# Side-chain swaps in a minibinder against FtsA

The surface of FtsA that this binder covers is largely nonpolar, made up of helices, neighboring strands and a few loops. FtsA is a bacterial cell division protein, and the sequence used here, from the Terrabacteria group, may represent just one domain.

Target sequence: MLKISDGAIVDVGGGTTGISILKDSKVIYVADEPTGGTHFSLVIAGAYKMPFEEADTYKRDEKNHKELTPVIKPVVDKVSSIINTHIKNHDVSEVYLVGGTCCFNNIEEMIEIYIKIPTIKPKNPLFVTPLGIALNCTQEIME

Starting binder, a 67-residue minibinder: SKKKEIKKVFTELRKQFVEIWVKYMKKAEEDDEDEEELYKEFLKAMEDAFKAAMKKVKEILKKDDHN

Folding the sequences together gives this model.
Amino acid sequence: MLKISDGAIVDVGGGTTGISILKDSKVIYVADEPTGGTHFSLVIAGAYKMPFEEADTYKRDEKNHKELTPVIKPVVDKVSSIINTHIKNHDVSEVYLVGGTCCFNNIEEMIEIYIKIPTIKPKNPLFVTPLGIALNCTQEIME
Amino acid sequence: SKKKEIKKVFTELRKQFVEIWVKYMKKAEEDDEDEEELYKEFLKAMEDAFKAAMKKVKEILKKDDHN
């Protein structure tokens, strides 16, 4: 059973990582940091000397994920450090990953190793994509 | 300022989106729930929250400097 009422929701979006901390199913803390999925694609583009759009497509093909893991690890570590910064003063027992970038295979395991808090991709993908799109829209409108 | 007021509306909307998602993810984990119907309810709740936020933004943009 998910303990989603007390924990953190981490949205790794296109340009940002959004963090929402929950207590008793209420959001008590919100933060946004300028690190997201485009940073993974930029690192791949640099490492493989390919255009950004080609790197972004290459990243989306899960057959490439094992090969790409060491390439993106520095960005995953940065995302993990950002998560730690925001959760350290809160009682966070679980982290839930949402957003399009969370589709990278085993990214939740890489994050969990760093932050030492259970890090979970929700099992029901039907709800996860609309949440990520909605959260992205609120950030773009505000900018 | 209007910019700060609008930013506050979207910050609150973002919190609402997360809370709506939590509500429906919990419901979807119950063994006898109809996931397709829950998804429709989830999307409706998200849409309603968005519409309410847009109404607040429209009111902020209409403010007369003489108020």

All structures and binding effects described here come from model predictions, and none is an experimental finding. Each variant is compared with the parent, meaning the best design up to that point. Swaps are always in the binder.

1. Val18Ile + Trp21Phe changes the binder's first helix. The starting design has no reliable placement on the target, so the old residues have no known partners. Carrying these swaps, the binder is predicted to attach more firmly, and this variant becomes the parent. Ile18 settles among target Ile9, Ser20, Leu22, Val27, Leu131 and Leu135, while Phe21 meets target Ile4, Ile9, Phe127, Val128 and Leu131. A slightly larger branched chain and a smaller ring plausibly fit this greasy patch better, though their contributions cannot be separated.

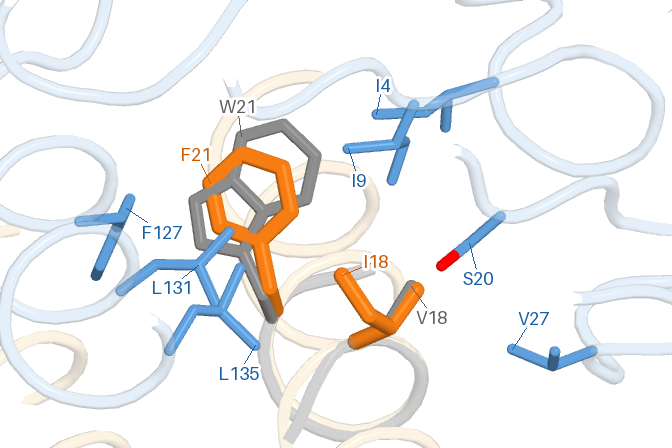
Val18Ile and Trp21Phe near target Ile9, Phe127, Leu131 and Leu135, with old side chains gray, new ones orange and target residues blue. The close-ups each come from a single predicted structure, whose polar contacts are dashed; only those that persist from model to model count as bonds in the text.

2. Met25Thr + Glu29Phe lies farther along that helix. Met25 touches target Leu2, Asn124 and Phe127, and Glu29 hydrogen-bonds to the backbone of target Met1 and Leu2. The result is likely a far poorer binder than the parent, which stays. The variant cannot be placed reliably, so its contacts are unknown. Threonine may be too short to replace methionine, and phenylalanine's ring cannot make glutamate's hydrogen bonds.

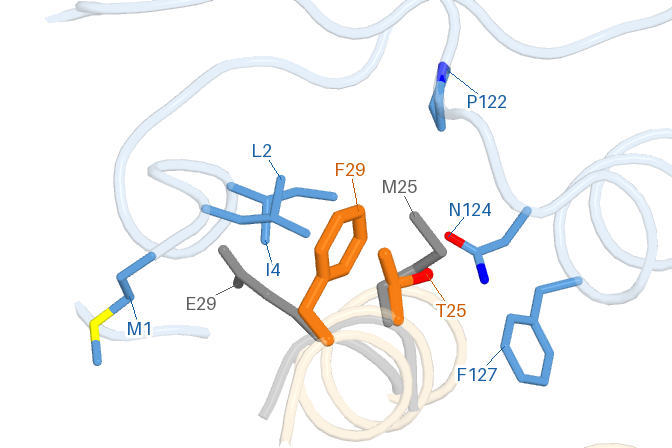
Met25Thr and Glu29Phe, laid onto the parent's pose, near target Met1, Leu2, Asn124 and Phe127.

3. Phe10Tyr + Lys26Leu alters opposite ends of the first helix's contact face. Phe10 rests against target Thr138, Ile141 and Met142, and Lys26 hydrogen-bonds to target Ser5. The prediction is a better binder, and both swaps are kept. Tyr10 has the same partners, while Leu26 trades the hydrogen bond for contact with target Ile4. Binder Arg14 also gains a hydrogen bond to target Gln139, although binder Phe17 leaves target Thr138. Extending the nonpolar face toward the target's N-terminal loop may account for the gain.

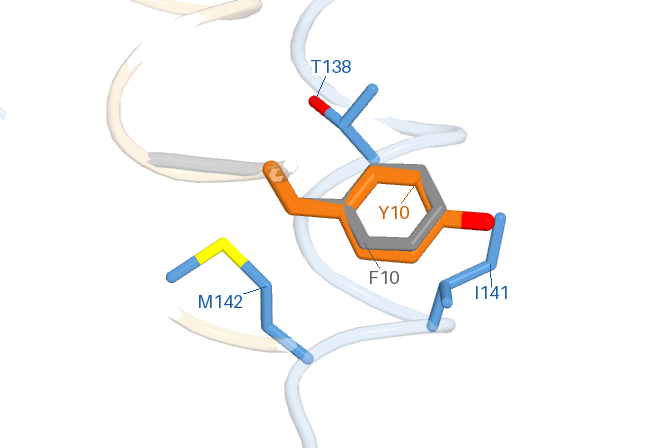
Phe10Tyr beside target Thr138, Ile141 and Met142.

4. Lys7Arg + Tyr39Ala involves both helices. Lys7 only grazes target Met142, and Tyr39, on the second helix, lies against target Leu126 and Phe127. The pair is predicted to strengthen binding and passes into the parent. Arg7 leans on target Met142 and hydrogen-bonds to its backbone, while Ala39 retains target Leu126. Binder Glu35 and Leu38 now reach target Phe127, and binder Met46 reaches target Leu131. Removing the bulky ring may let the second helix sit closer, though arginine could also contribute.

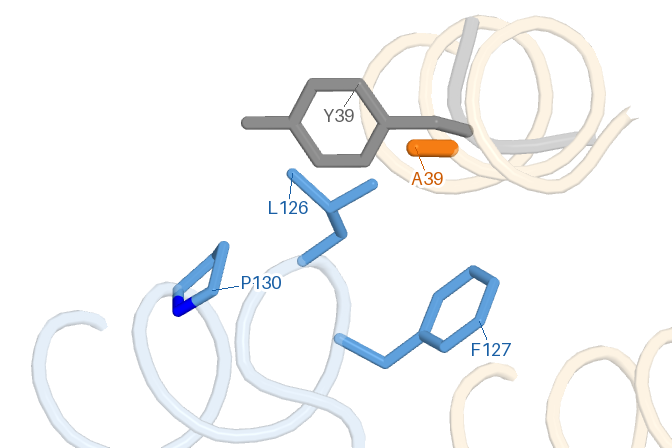
Tyr39Ala beside target Leu126, Phe127 and Pro130.

5. Tyr10Met + Leu61Glu replaces the ring against target Thr138, Ile141 and Met142, along with a second-helix leucine that has no lasting target contact. With these swaps the binder is expected to hold on more firmly, and both are carried forward. Met10 keeps the same partners, and Glu61 remains off the interface. Binder Leu13 and Phe17 gain target Thr138, and binder Phe50 gains target Cys137. Flexible methionine may let its neighbors settle against the target helix, although an indirect effect of Glu61 is possible.

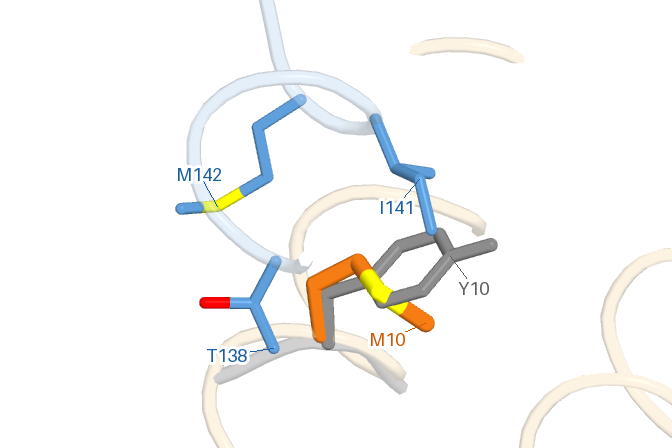
Tyr10Met beside target Thr138, Ile141 and Met142.

6. Ala28Val + Glu29Met changes an alanine touching target Phe127 and the glutamate bonded to the backbone of target Met1 and Leu2. This variant is likely on par with the parent, which is retained. Val28 still touches target Phe127, and Met29 lies against target Leu2 without the hydrogen bonds. Those bonds therefore seem dispensable in this combination, perhaps because nonpolar contact makes up for them.

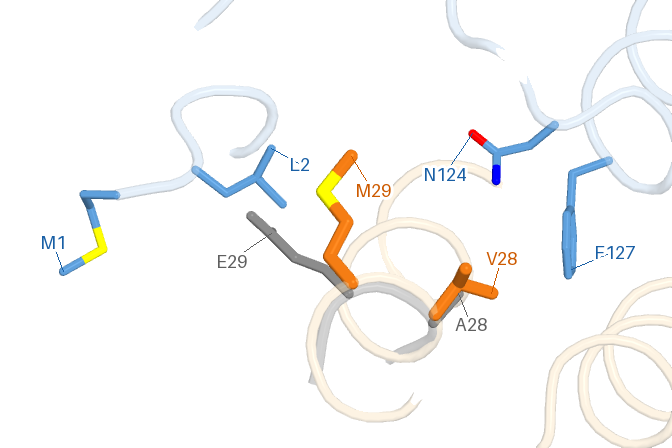
Ala28Val and Glu29Met near target Met1, Leu2, Asn124 and Phe127.

7. Thr11Ile + Arg14Lys falls early in the first helix. Thr11 skims target Met142, while Arg14 forms a salt bridge with target Asp32 and hydrogen-bonds to target Thr138 and the backbone of target Leu135. The model predicts essentially no change in binding, and the parent stays. Ile11 remains peripheral. Lys14 loses the hydrogen bonds but keeps the salt bridge and contact with target Leu135, suggesting that a long, positive side chain supplies most of what is needed here.

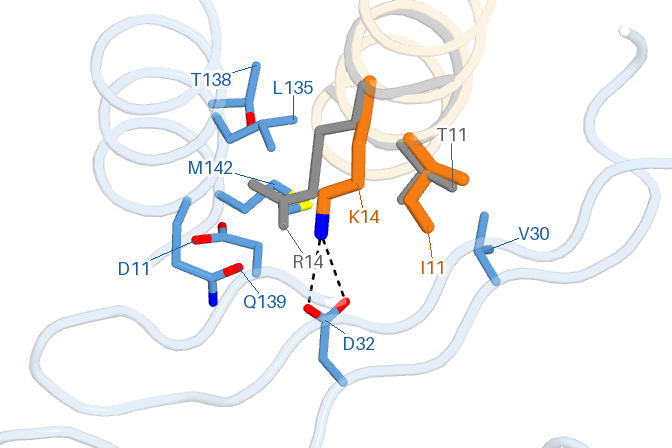
Thr11Ile and Arg14Lys near target Val30, Asp32, Leu135, Thr138 and Met142.

8. Glu19Asp + Glu29Lys changes two glutamates. Glu19 lies along target Lys26 and Val27, hydrogen-bonding to the latter's backbone, and Glu29 bonds to the target's N-terminal backbone. Together the swaps greatly weaken predicted binding, and neither is kept. Asp19 preserves its hydrogen bond but loses its packing, while Lys29 retains only contact with target Leu2. Binder Ile18, Phe21 and Met25 each lose a partner too. Aspartate may be too short for the target strand, and lysine may be unwelcome near the positively charged N-terminus.

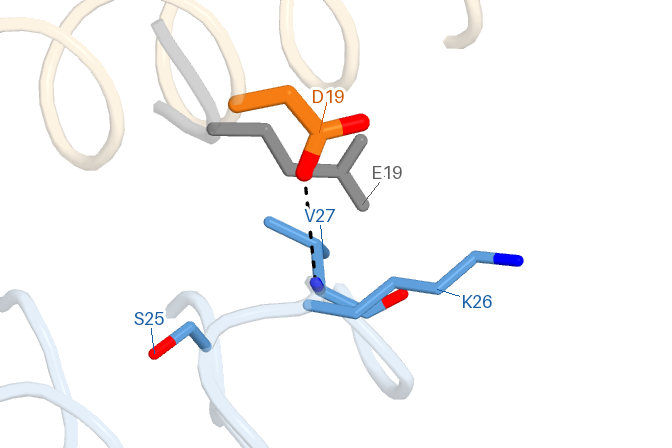
Glu19Asp beside target Ser25, Lys26 and Val27.

9. Phe17Val + Met25His replaces a ring against target Ala134, Leu135 and Thr138, and a methionine spanning target Leu2, Ile4, Asn124 and Phe127. So changed, the binder is predicted to attach far less firmly, and the parent stands. Val17 reaches only target Ala134, and His25 only target Ile4. Binder Phe50 picks up target Ala134 and Thr138, apparently without compensating. Valine probably leaves a gap, and the more polar, rigid histidine covers less of methionine's patch.

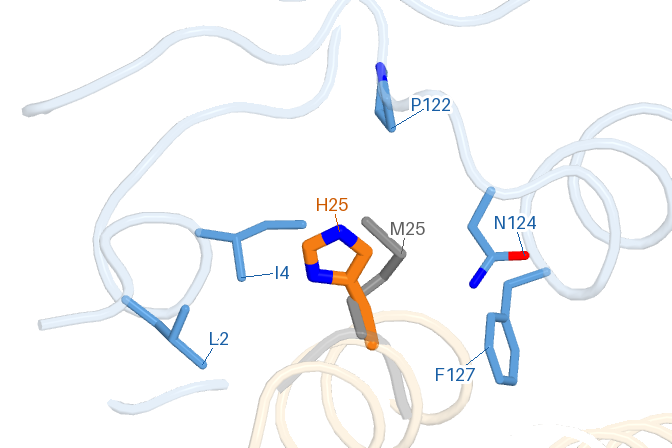
Met25His near target Leu2, Ile4, Asn124 and Phe127.

10. Arg7Val + Val22Leu concerns the arginine on target Met142 and a valine nestled among target Ile4, Leu22 and Ser25. This is likely a much poorer binder than the parent, and it is set aside. Both new residues keep the old partners, so their own contacts do not explain the drop. However, binder Ile18 loses target Leu22, and binder Phe21 and Leu26 lose target Ile4. The larger leucine may prop the helix away from the surface.

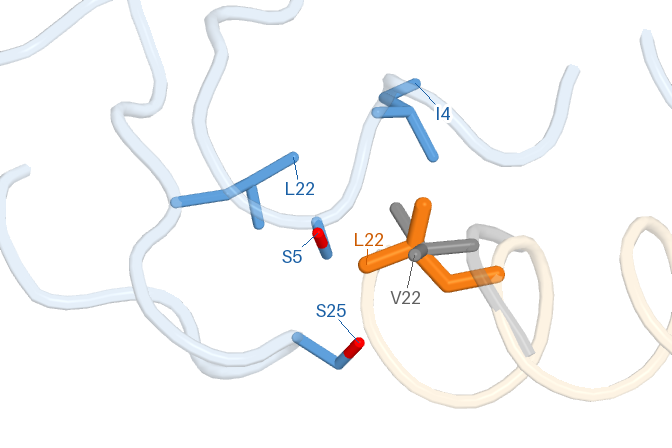
Val22Leu among target Ile4, Ser5, Leu22 and Ser25.

11. Lys3Asp + Phe21Trp changes a lysine that just brushes target Met142 and restores the original residue in the pocket of target Ile4, Phe127, Val128 and Leu131. The prediction is a worse binder, so the parent remains. Asp3 has no persistent partner. Trp21 reaches target Ile9, Val98 and Pro122 and hydrogen-bonds to the backbone of target Phe127, but binder Arg14 loses its salt bridge and binder Glu35 its hydrogen bond to target Asn124. The larger ring may gain local contacts by shifting the rest of the binder.

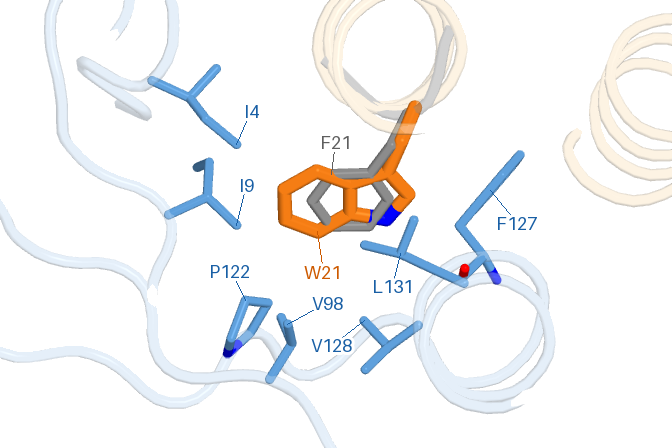
Phe21Trp among target Ile4, Ile9, Val98, Pro122, Phe127 and Leu131.

12. Ile18Tyr + Met46Ile replaces the isoleucine wedged between the target's strands and helix, and a second-helix methionine touching target Leu131. The pair is computed to weaken binding sharply and is dropped. Tyr18 keeps target Ile9, Ser20 and Leu135 but loses Leu22, Val27 and Leu131. Ile46 only skims target Ala134, and binder Arg14's salt bridge disappears. A flat ring probably fits poorly where a branched chain sat, while isoleucine lacks methionine's reach.

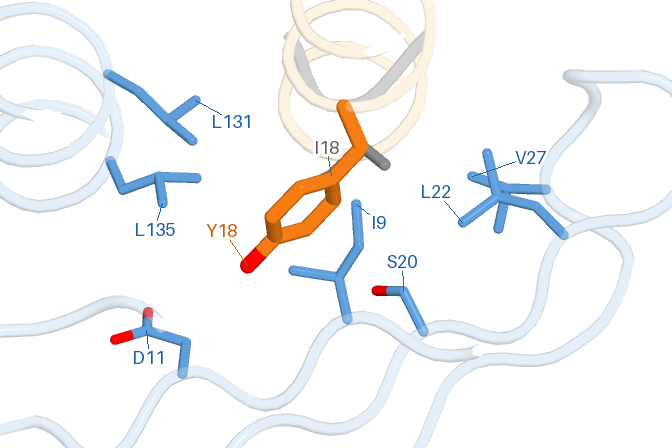
Ile18Tyr among target Ile9, Ser20, Leu22, Val27, Leu131 and Leu135.

13. Phe21Tyr + Phe50Arg alters the ring beside target Phe127 and Leu131, and a second-helix ring resting on target Cys137. Carrying both, the binder is expected to attach less firmly, and the parent is unchanged. Tyr21 keeps its predecessor's partners and adds target Ile9, but its hydroxyl finds no hydrogen bond with the target. Arg50 makes no lasting contact. Burying an unpaired polar group and giving up a nonpolar contact could each be costly.

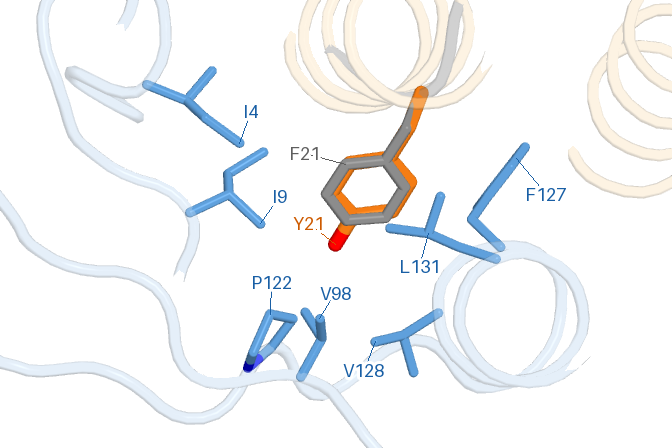
Phe21Tyr among target Ile4, Ile9, Phe127, Val128 and Leu131.

14. Ala39Leu + Phe42Tyr lies on the second helix, where Ala39 touches target Leu126 and Phe42 touches target Phe127 and Pro130. The variant is likely a poorer binder than the parent and is not adopted. Both positions keep their partners, and Tyr42 adds a hydrogen bond to the backbone of target Phe127. Yet binder Glu35 loses target Asn124 and Phe127. As with the original Tyr39, extra bulk may hold this end of the helix away.

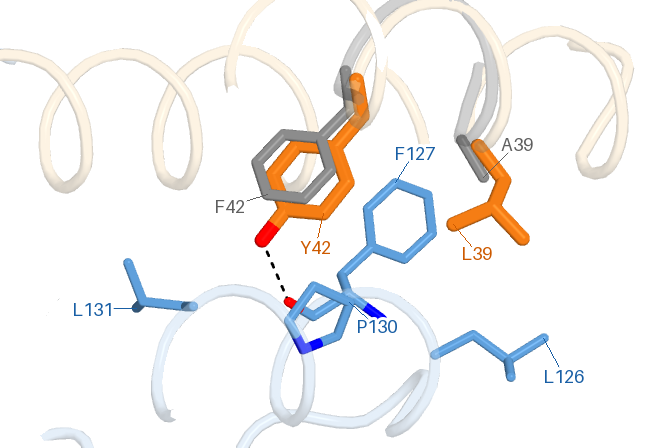
Ala39Leu and Phe42Tyr near target Leu126, Phe127, Pro130 and Leu131.

15. Phe21Leu + Glu29Asp shrinks the ring among target Ile4, Phe127, Val128 and Leu131, and the glutamate bonded to target Met1 and Leu2. The model predicts a far worse binder, and the parent stays. Leu21 loses target Ile4 and Val128, while Asp29 reaches only target Leu2. Since Met29 was tolerated without hydrogen bonds, an underfilled pocket around binder position 21 is a plausible cause, though the shorter aspartate may share the blame.

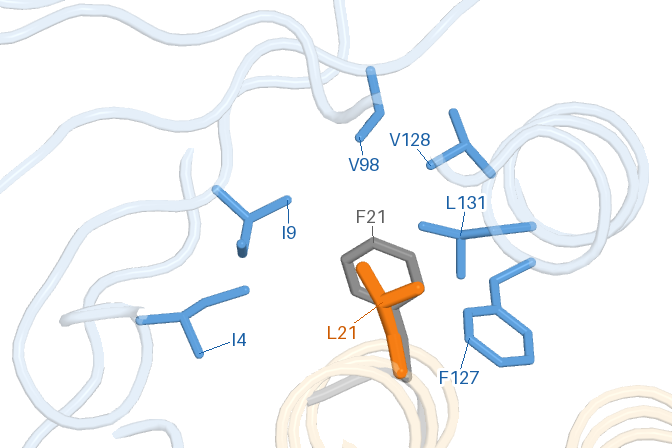
Phe21Leu among target Ile4, Phe127, Val128 and Leu131.

16. Glu19Asp + Tyr24Ile changes the glutamate along target Lys26 and Val27, and a tyrosine against target Phe127. These swaps greatly weaken modelled binding and are discarded. Asp19 now has only glancing contact with the strand, whereas Ile24 still touches target Phe127. Both variants containing Asp19 fare much worse in the predictions, which points to glutamate's length, although neither tests that swap alone.

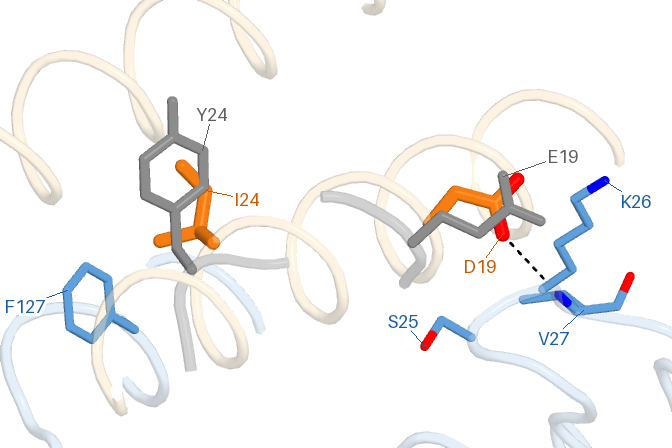
Glu19Asp and Tyr24Ile near target Lys26, Val27 and Phe127.

17. Leu13Phe + Phe17Leu exchanges residues a helical turn apart. Leu13 touches target Thr138, and Phe17 covers target Ala134, Leu135 and Thr138. With this exchange the binder is predicted to attach far less firmly, so the parent is retained. Phe13 keeps target Thr138, but Leu17, like Val17 earlier, reaches only target Ala134. Binder Arg14 also loses its hydrogen bonds. A ring at binder position 13 apparently cannot stand in for one at 17.

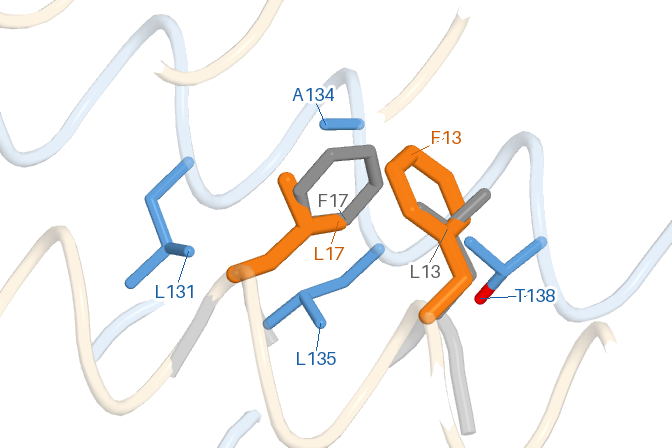
Leu13Phe and Phe17Leu near target Leu131, Ala134, Leu135 and Thr138.

The best design overall is variant 5, carrying Lys7Arg + Phe10Met + Val18Ile + Trp21Phe + Lys26Leu + Tyr39Ala + Leu61Glu. It is predicted to bind far better than the starting design, with a confidently modelled interface.

Final binder: SKKKEIRKVMTELRKQFIEIFVKYMLKAEEDDEDEEELAKEFLKAMEDAFKAAMKKVKEIEKKDDHN

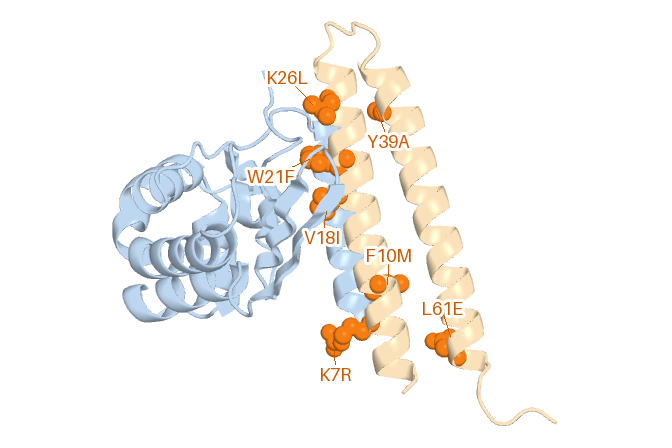
The whole final complex, with the target pale blue, the binder pale orange and side chains that differ from the start as orange spheres.

Because the swaps come in pairs, preferences at single positions are inferences. The predictions favor a closely fitted nonpolar face on the binder's first helix: an aromatic ring at 17, branched isoleucine at 18, phenylalanine at 21, compact valine at 22 and flexible methionine at 25. Methionine at 10 and leucine at 26 extend that face. Around it, they favor a long positive residue at binder position 14 for target Asp32, and glutamate at 19 along the target strand. Binder position 29 accepts glutamate or methionine.

On the binder's second helix, the predictions favor a small residue at 39 and nonpolar Phe42, Met46 and Phe50 against the target's helical surface. They argue against shrinking binder positions 17, 19 or 21, enlarging 18, 21, 22 or 39, and putting shorter or more polar residues at 25. An added hydrogen bond is not enough to improve predicted binding when the surrounding fit suffers.